Scientist: The target is Cmr5, a CRISPR type III-B/RAMP module-associated protein from a Nitrososphaeria archaeon.

Target sequence: MEKRISEEIIRLVANLFIYGKVYRKTCEILGVKGSTRLAILTLEPPLHLPLVRLKGLLGLIPGQNEERYYHKLRKSLAQCATNLYINTKRGVSVSNEVAEVVNLLPERQAIYRLQLIILKALWIAYLMTVKPLAGE

Starting minibinder sequence: MTYEEHLLTFKNGKEFKRLAKEIVEAYKRGDREEMDRLIKEVNSDPNLTPEASFAFAAALFRRLLEVEEESQ

Predicted complex (target, then binder):
Amino acid sequence: MEKRISEEIIRLVANLFIYGKVYRKTCEILGVKGSTRLAILTLEPPLHLPLVRLKGLLGLIPGQNEERYYHKLRKSLAQCATNLYINTKRGVSVSNEVAEVVNLLPERQAIYRLQLIILKALWIAYLMTVKPLAGE
Amino acid sequence: MTYEEHLLTFKNGKEFKRLAKEIVEAYKRGDREEMDRLIKEVNSDPNLTPEASFAFAAALFRRLLEVEEESQ
């Protein structure tokens, strides 16, 4: 699928109010202004699942070997992480956590760690937006 | 579990699934005004919880993406 087609589709669904809140909260957690890649990524993984299951789906558990669904999702996540790395190196403002990873780790290790950071940010943003805390 | 399956677990999930299908059909025929009307109808539904709203958006996104992939 061309990125331009995905952008057009995201504009059509952007009026679904809660999606925008999850996307903006993710940007807040990462300390970024946002990007089309991140906006698309917000709708791709099944964020309603536990984080360990999301890591498993994306091949982010060491020793894991599940192929079919991970490649598309993992590629999308990796593209976002690579863009975040490049922008951080260029001096774009980011969260302290992202800045530390980029400044302290070699490129490949940093991009791997950023994938985990982005995934967790999406998951936290989803939960904060769509699920009230237990104990109400 | 897919977002479409997740959507069906919520109150009025079958109705939201039906509305999603109508939006996809309007998309296929290029009827953007009908798409906008239907999206507003979904957004104004008092039974649409935040979790259901997100599941709906993600399920609709996936379906529309599939429509474009099939048309290539």

Colleague: All the structures and binding outcomes here are computed predictions, not measurements.

Scientist: Say we mutate the binder's Phe61 to Leu. Is the prediction a gain, a loss or no real change in binding?

Colleague: A loss, so the starting design remains the current lead. From helix 4, Phe61 rests against the target's Ile9, Ile10 and Leu43. Leucine keeps Leu43 and finds Val13 but gives up the isoleucines. It is still hydrophobic, yet probably too small to span this patch.

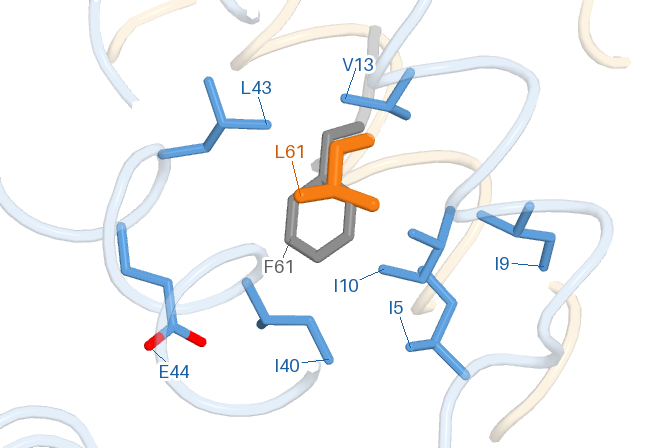
Phe61 to Leu, with the old side chain gray, the new one orange and target residues, including Ile9, Ile10, Val13 and Leu43, blue. These views use one predicted model apiece and draw its polar contacts as dashes; a bond that most other predictions lack is treated as absent in the text.

Scientist: Could Val42 to Asn give the binder a tighter hold?

Colleague: No, the predicted hold is looser. Either residue at this helix 3 position only grazes the target's Leu16, so the contacts don't explain it. Asparagine's polar amide may suit the surroundings less well.

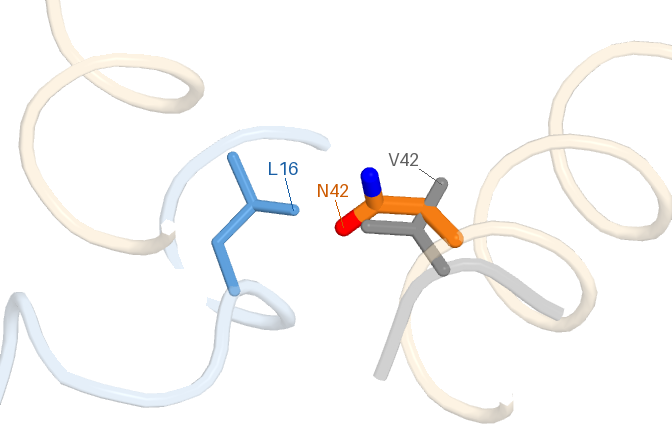
Val42 to Asn beside the target's Leu16.

Scientist: Do Tyr27 to Val and Phe54 to Arg together hurt binding?

Colleague: Yes, predicted binding suffers badly, and the mutant can't be placed reliably on the target. In the current lead, Tyr27 on helix 2 touches the target's Leu12, while Phe54 on helix 4 nestles among its Ile18, Tyr19, Val22, Thr42, Leu43, Leu47 and Tyr126. Burying a charge in that largely nonpolar pocket is probably costly, though either mutation could contribute.

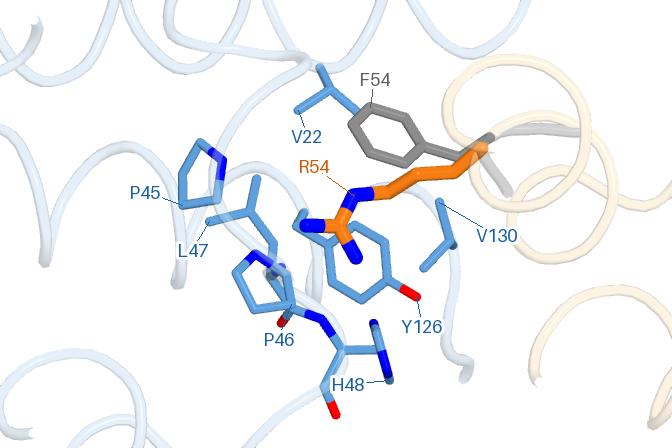
Phe54 to Arg, overlaid on the earlier design's pose, near the target's Val22, Leu47 and Tyr126.

Scientist: True or false: Tyr3 to His with His6 to Tyr changes binding very little.

Colleague: False; predicted binding improves, and this mutant becomes the current lead. Both positions are in helix 1. Tyr3 lies against the target's Pro45, Pro46 and His48 and hydrogen-bonds to the backbone of Pro45 and Leu47. His3 bonds instead to the target backbone at Leu43 and Glu44, while Tyr6 takes over the old histidine's contact with target His48. The exchanged rings may fit this stretch better, even though the binder's Met1 loses its backbone hydrogen bond to His48.

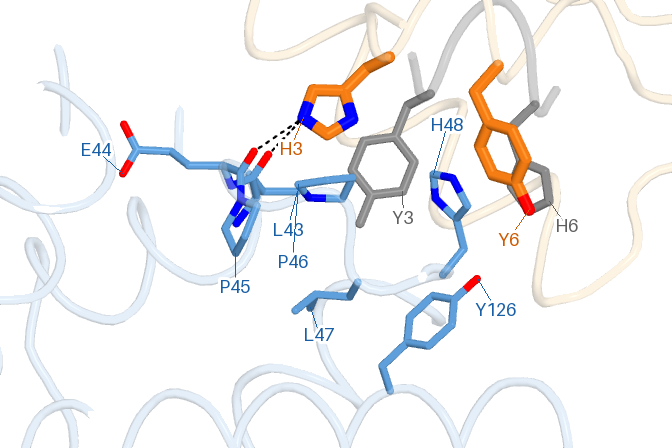
Tyr3 to His and His6 to Tyr along the target's Leu43 through His48.

Scientist: Could Met35 to Ala cost the binder some grip?

Colleague: No, the predicted grip tightens, and Ala35 joins the current lead. Met35, in helix 3, presses against the target's Leu12, whereas alanine hardly reaches it. Less contact doesn't explain an improvement by itself. Perhaps the small, helix-favoring residue lets the surfaces settle together more easily.

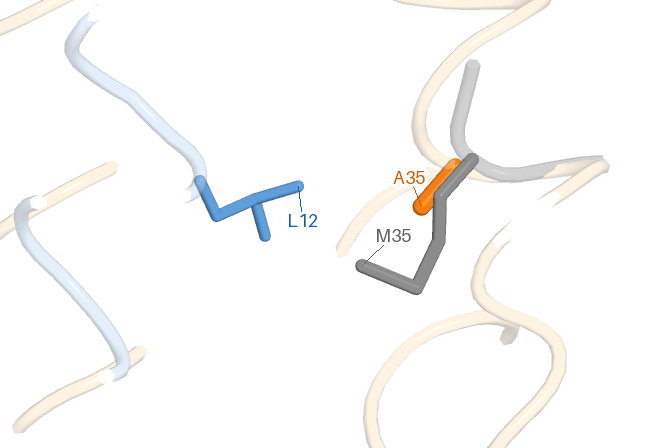
Met35 to Ala beside the target's Leu12.

Scientist: Where does the Phe56 to Tyr mutant stand relative to the current lead?

Colleague: Far behind in predicted binding. Both rings reach the target's Leu16 from helix 4, so the local contact offers no explanation. Elsewhere, the binder's His3 loses its bond to target Leu43, and its Ala57 leaves target Tyr19. The added hydroxyl may lack room or a hydrogen-bonding partner.

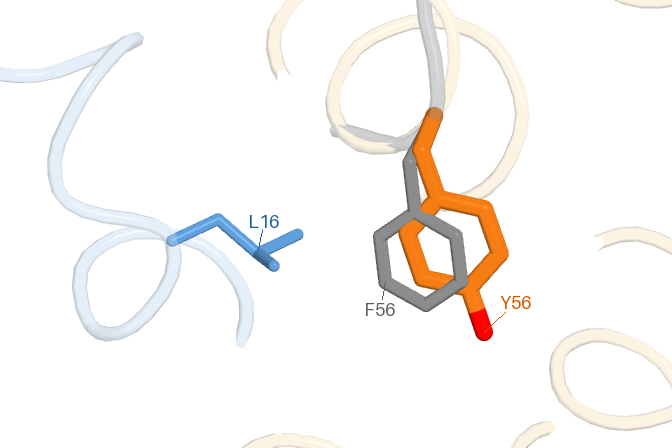
Phe56 to Tyr next to the target's Leu16.

Scientist: Say we introduce Asn43 to Leu and Phe61 to Trp. Gain, loss or no real change?

Colleague: A large predicted loss. Asn43, in helix 3, hydrogen-bonds to the target backbone at Asn15 and Phe17. Leucine still touches target Leu16, but its side chain cannot make those bonds. Trp61 retains the target's Ile9, Ile40 and Leu43 while losing Ile10. The missing bonds, the bulkier ring or both could be responsible.

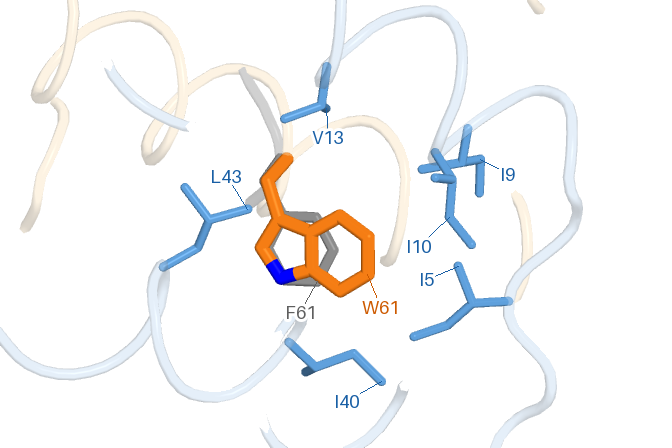
Phe61 to Trp among the target's Ile9, Ile10, Ile40 and Leu43.

Scientist: Could His3 to Asp with Asp36 to Glu tighten the hold?

Colleague: No, the modelled hold stays similar, and neither is kept. Asp3 has no lasting contact with the target, so the bonds to its Leu43 and Glu44 disappear. In helix 3, Asp36 skims target Leu12 and Asn15, and Glu36 skims only Leu12. Unless the mutations offset each other, His3's hydrogen bonds seem dispensable.

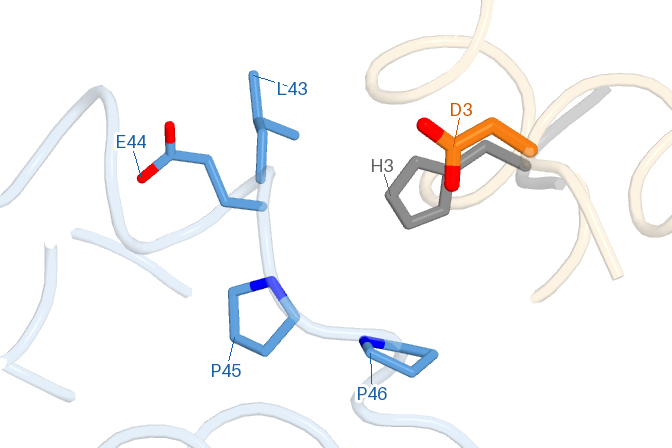
His3 to Asp near the target's Leu43, Glu44, Pro45 and Pro46.

Scientist: Does Val42 to Tyr hurt binding?

Colleague: Yes, it is predicted to. Both side chains contact the target's Leu16, but the neighboring binder residue, Asn43, loses its bond to the backbone of target Phe17. With asparagine also unfavorable, position 42 appears to prefer something compact and nonpolar.

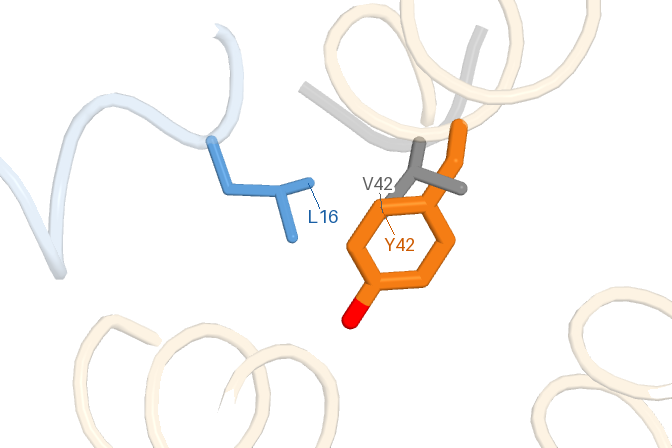
Val42 to Tyr beside the target's Leu16.

Scientist: True or false: Arg32 to Trp with Pro50 to Phe makes little difference.

Colleague: False; predicted binding deteriorates sharply. In helix 3, Arg32 only brushes the target's Leu12, while tryptophan leans on its Glu8. In helix 4, Phe50 meets target Ile18 and Val130 just as proline does. However, the binder's Val42, Asn43 and Ala57 lose interactions, suggesting that added bulk at one or both sites disturbs the fit elsewhere.

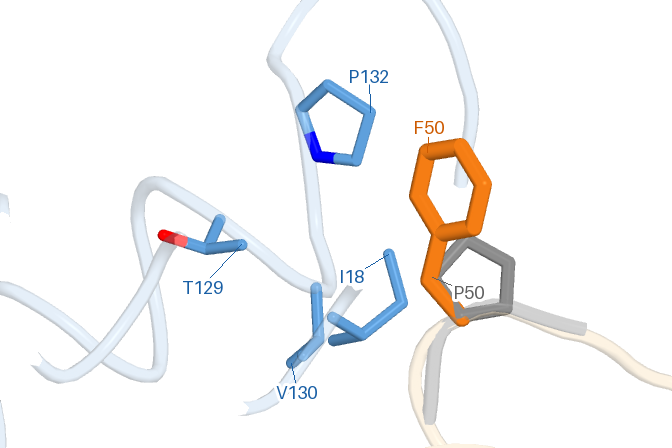
Pro50 to Phe near the target's Ile18 and Val130.

Scientist: Could Tyr27 to Leu with Ile39 to Val cost some grip?

Colleague: Yes, the computed grip loosens. Leu27 makes fuller contact with the target's Leu12 than tyrosine does. In helix 3, though, Ile39 covers target Leu12, Asn15 and Leu16, and the shorter valine misses Asn15. That extra reach may matter, but this pair doesn't isolate it.

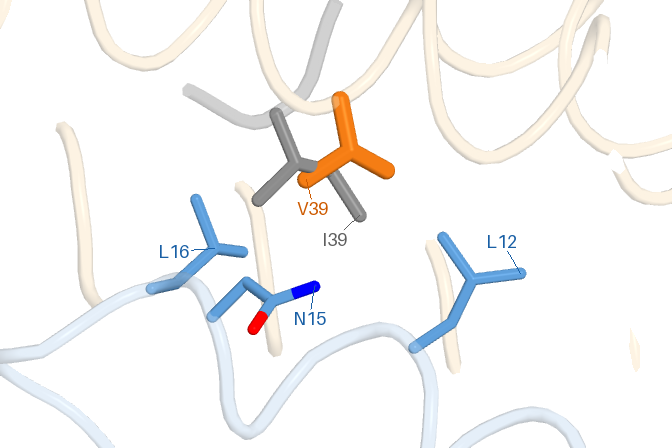
Ile39 to Val with the target's Leu12, Asn15 and Leu16.

Scientist: Where does Tyr6 to Gln stand against the current lead?

Colleague: Behind it in predicted binding. Tyr6 lies against the target's His48, whereas glutamine finds no stable partner. The binder's His3 also loses its bonds to the target backbone, and its Glu51 loses a hydrogen bond to target Tyr126. The ring may help hold this whole region in place.

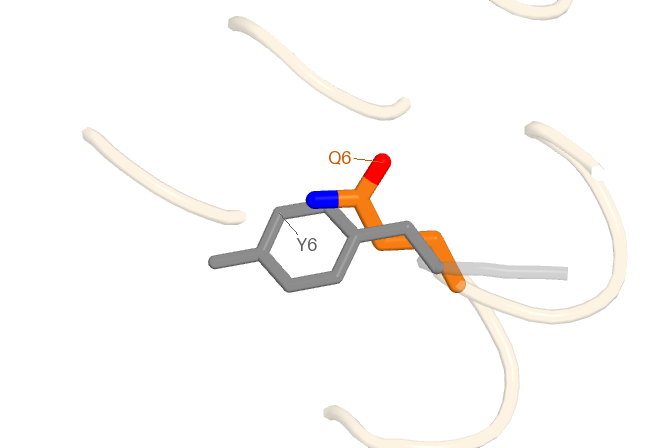
Tyr6 to Gln, with the old binder overlaid on the new pose and no target residue close enough to draw.

Scientist: Suppose we make Ala58 to Leu and Leu65 to His. Gain, loss or no real change?

Colleague: A large loss is predicted. Both sit in helix 4. Leu58 turns a glancing contact with the target's Leu43 into a full one, while His65 largely gives up leucine's contact with target Ile9. The binder's His3 loses its bonds too. Crowding at 58 or a polar ring facing a hydrophobic surface at 65 could be the cause.

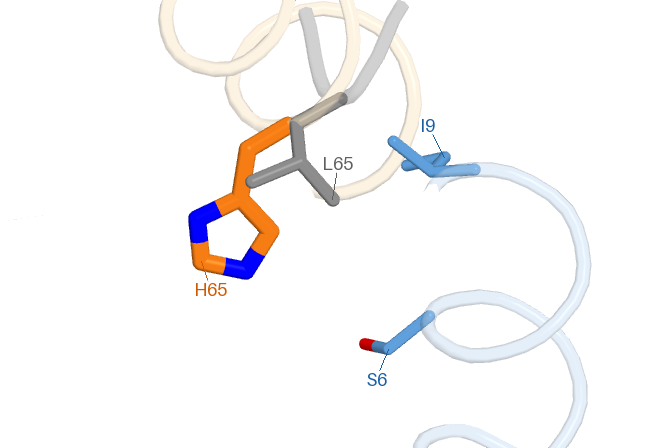
Leu65 to His near the target's Ser6 and Ile9.

Scientist: Could His3 to Tyr with Tyr6 to Phe give a tighter hold?

Colleague: No, the expected hold is looser. Tyr3 recovers its original contacts along the target's Pro45 through His48, and Phe6 still touches His48 without the hydroxyl. The interface looks well connected, so the contacts alone don't account for the decline.

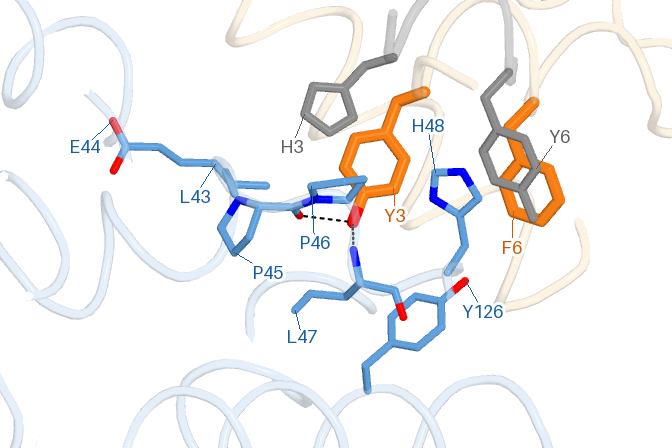
His3 to Tyr and Tyr6 to Phe along the target's Leu43 through His48.

Scientist: Do Asn43 to Phe and Leu64 to Arg hurt binding?

Colleague: Yes, severely, in the prediction. Phe43 touches the target's Phe17 but cannot supply asparagine's hydrogen bonds, and the binder's Ile39 and Val42 come away from target Leu16. Arg64, in helix 4, still meets target Ile9 but brings a charge to a hydrophobic patch. Both mutants lacking Asn43 fare very poorly, which hints at its value, although each carries another mutation.

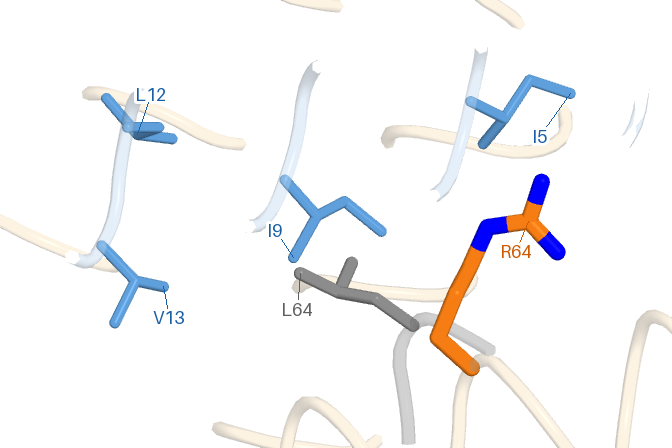
Leu64 to Arg near the target's Ile5, Ile9, Leu12 and Val13.

Scientist: True or false: His3 to Tyr alone changes binding very little.

Colleague: False; modelled binding deteriorates. Tyrosine trades bonds to the target backbone at Leu43 and Glu44 for bonds at Pro45 and Leu47, and adds packing along that loop. This isolates a preference for histidine over tyrosine when Tyr6 is present. Since the Asp3 mutant holds level without such bonds, avoiding tyrosine's bulk may matter more than the bonding itself.

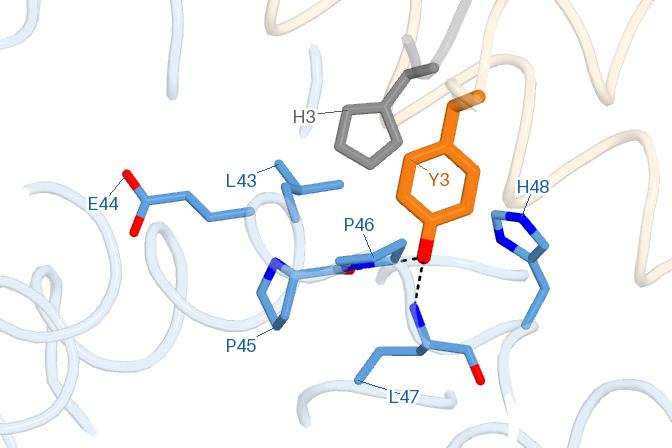
His3 to Tyr beside the target's Leu43, Glu44, Pro45 and Leu47.

Scientist: Could Tyr6 to Met weaken the grip?

Colleague: Yes, the predicted grip loosens. Unlike glutamine, methionine keeps contact with the target's His48, yet the same hydrogen bonds from the binder's His3 and Glu51 disappear. Touching His48 is apparently not enough, and tyrosine's broad, rigid shape may support the region better than a flexible chain.

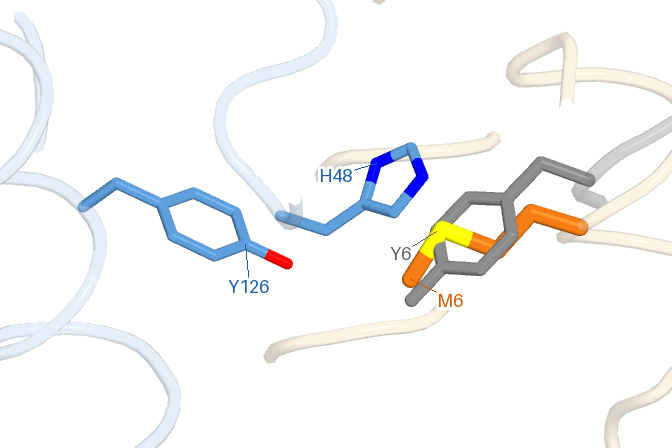
Tyr6 to Met with the target's His48 and Tyr126.

Scientist: Where does Phe54 to Asp with Leu64 to Phe stand?

Colleague: Far behind the current lead in predicted binding, with no dependable bound arrangement from which to read new contacts. Leu64 normally meets the target's Ile9, and Phe54 fills the pocket around its Val22, Leu43 and Leu47. Both mutants with a charge at 54, positive or negative, end this way. That suggests the pocket needs a hydrophobic occupant, though neither tests the position alone.

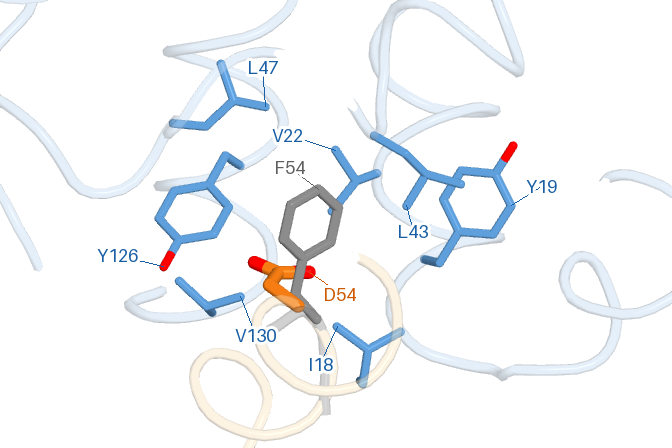
Phe54 to Asp, overlaid on the earlier design's pose, among the target's Tyr19, Val22, Leu43, Leu47 and Tyr126.

Scientist: Say we introduce Ser53 to Glu and Val67 to Ala. Gain, loss or no real change?

Colleague: A predicted gain, and both enter the current lead. In helix 4, Ser53 touches only the target's Ile18. The longer glutamate lies against target Leu16 and Ile18 and hydrogen-bonds to the backbone of Phe17 and Ile18, while the binder's Asn43 gives up its bond to Phe17. A carboxylate is well suited to accepting bonds from exposed backbone NH groups. Position 67, further along helix 4, has no persistent target contact either way, so Glu53 is the likelier contributor, but its effect isn't isolated.

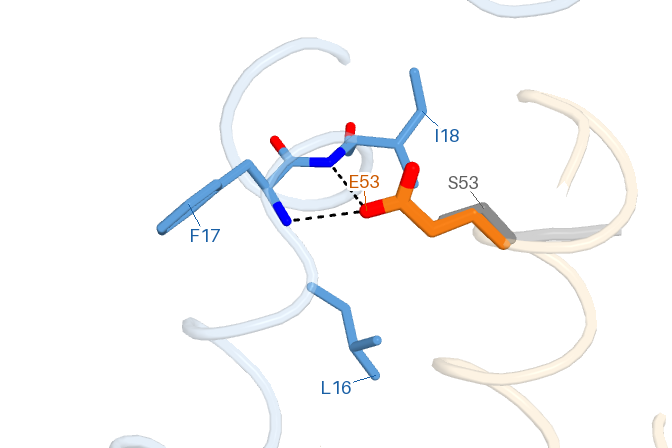
Ser53 to Glu beside the target's Leu16, Phe17 and Ile18.

Scientist: Which design is best overall?

Colleague: That last mutant, which carries Tyr3 to His, His6 to Tyr, Met35 to Ala, Ser53 to Glu and Val67 to Ala. Its predicted binding is far better than the starting design's, and its interface is modelled with confidence.

Final sequence: MTHEEYLLTFKNGKEFKRLAKEIVEAYKRGDREEADRLIKEVNSDPNLTPEAEFAFAAALFRRLLEAEEESQ

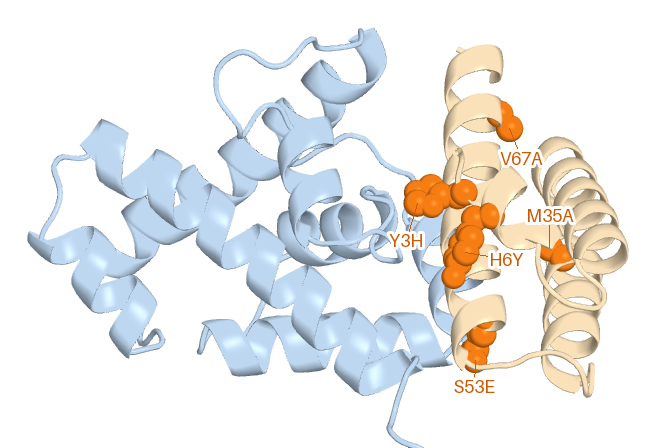
The final complex, with the target pale blue, the binder pale orange and side chains that differ from the start as orange spheres.

Scientist: So what does this target want from a binder?

Colleague: The predictions favor a hydrophobic face on helix 4. Phe54 fills the pocket lined by the target's Tyr19, Val22, Leu43, Leu47 and Tyr126, and Phe56 covers target Leu16. Phe61, Leu64 and Leu65 meet the nonpolar surface around target Ile5, Ile9 and Val13.

Around that face, they favor polar side chains that reach the target backbone from Asn15 through Ile18, as the binder's Asn43 and Glu53 do. Elsewhere on the binder, they prefer tyrosine at 6, histidine over tyrosine at 3, a small alanine at 35 and a compact valine at 42.

They argue against shrinking Phe61 to leucine, adding a hydroxyl to Phe56 or replacing Tyr6 with a flexible chain. Less certainly, because the evidence comes from paired mutations, they disfavor charge at 54 or 64, histidine at 65, hydrophobic replacements for Asn43 and extra bulk at 32, 50 or 58. Added contact alone does not reliably improve predicted binding; the favored side chains suit their own site while leaving the surrounding fit largely intact.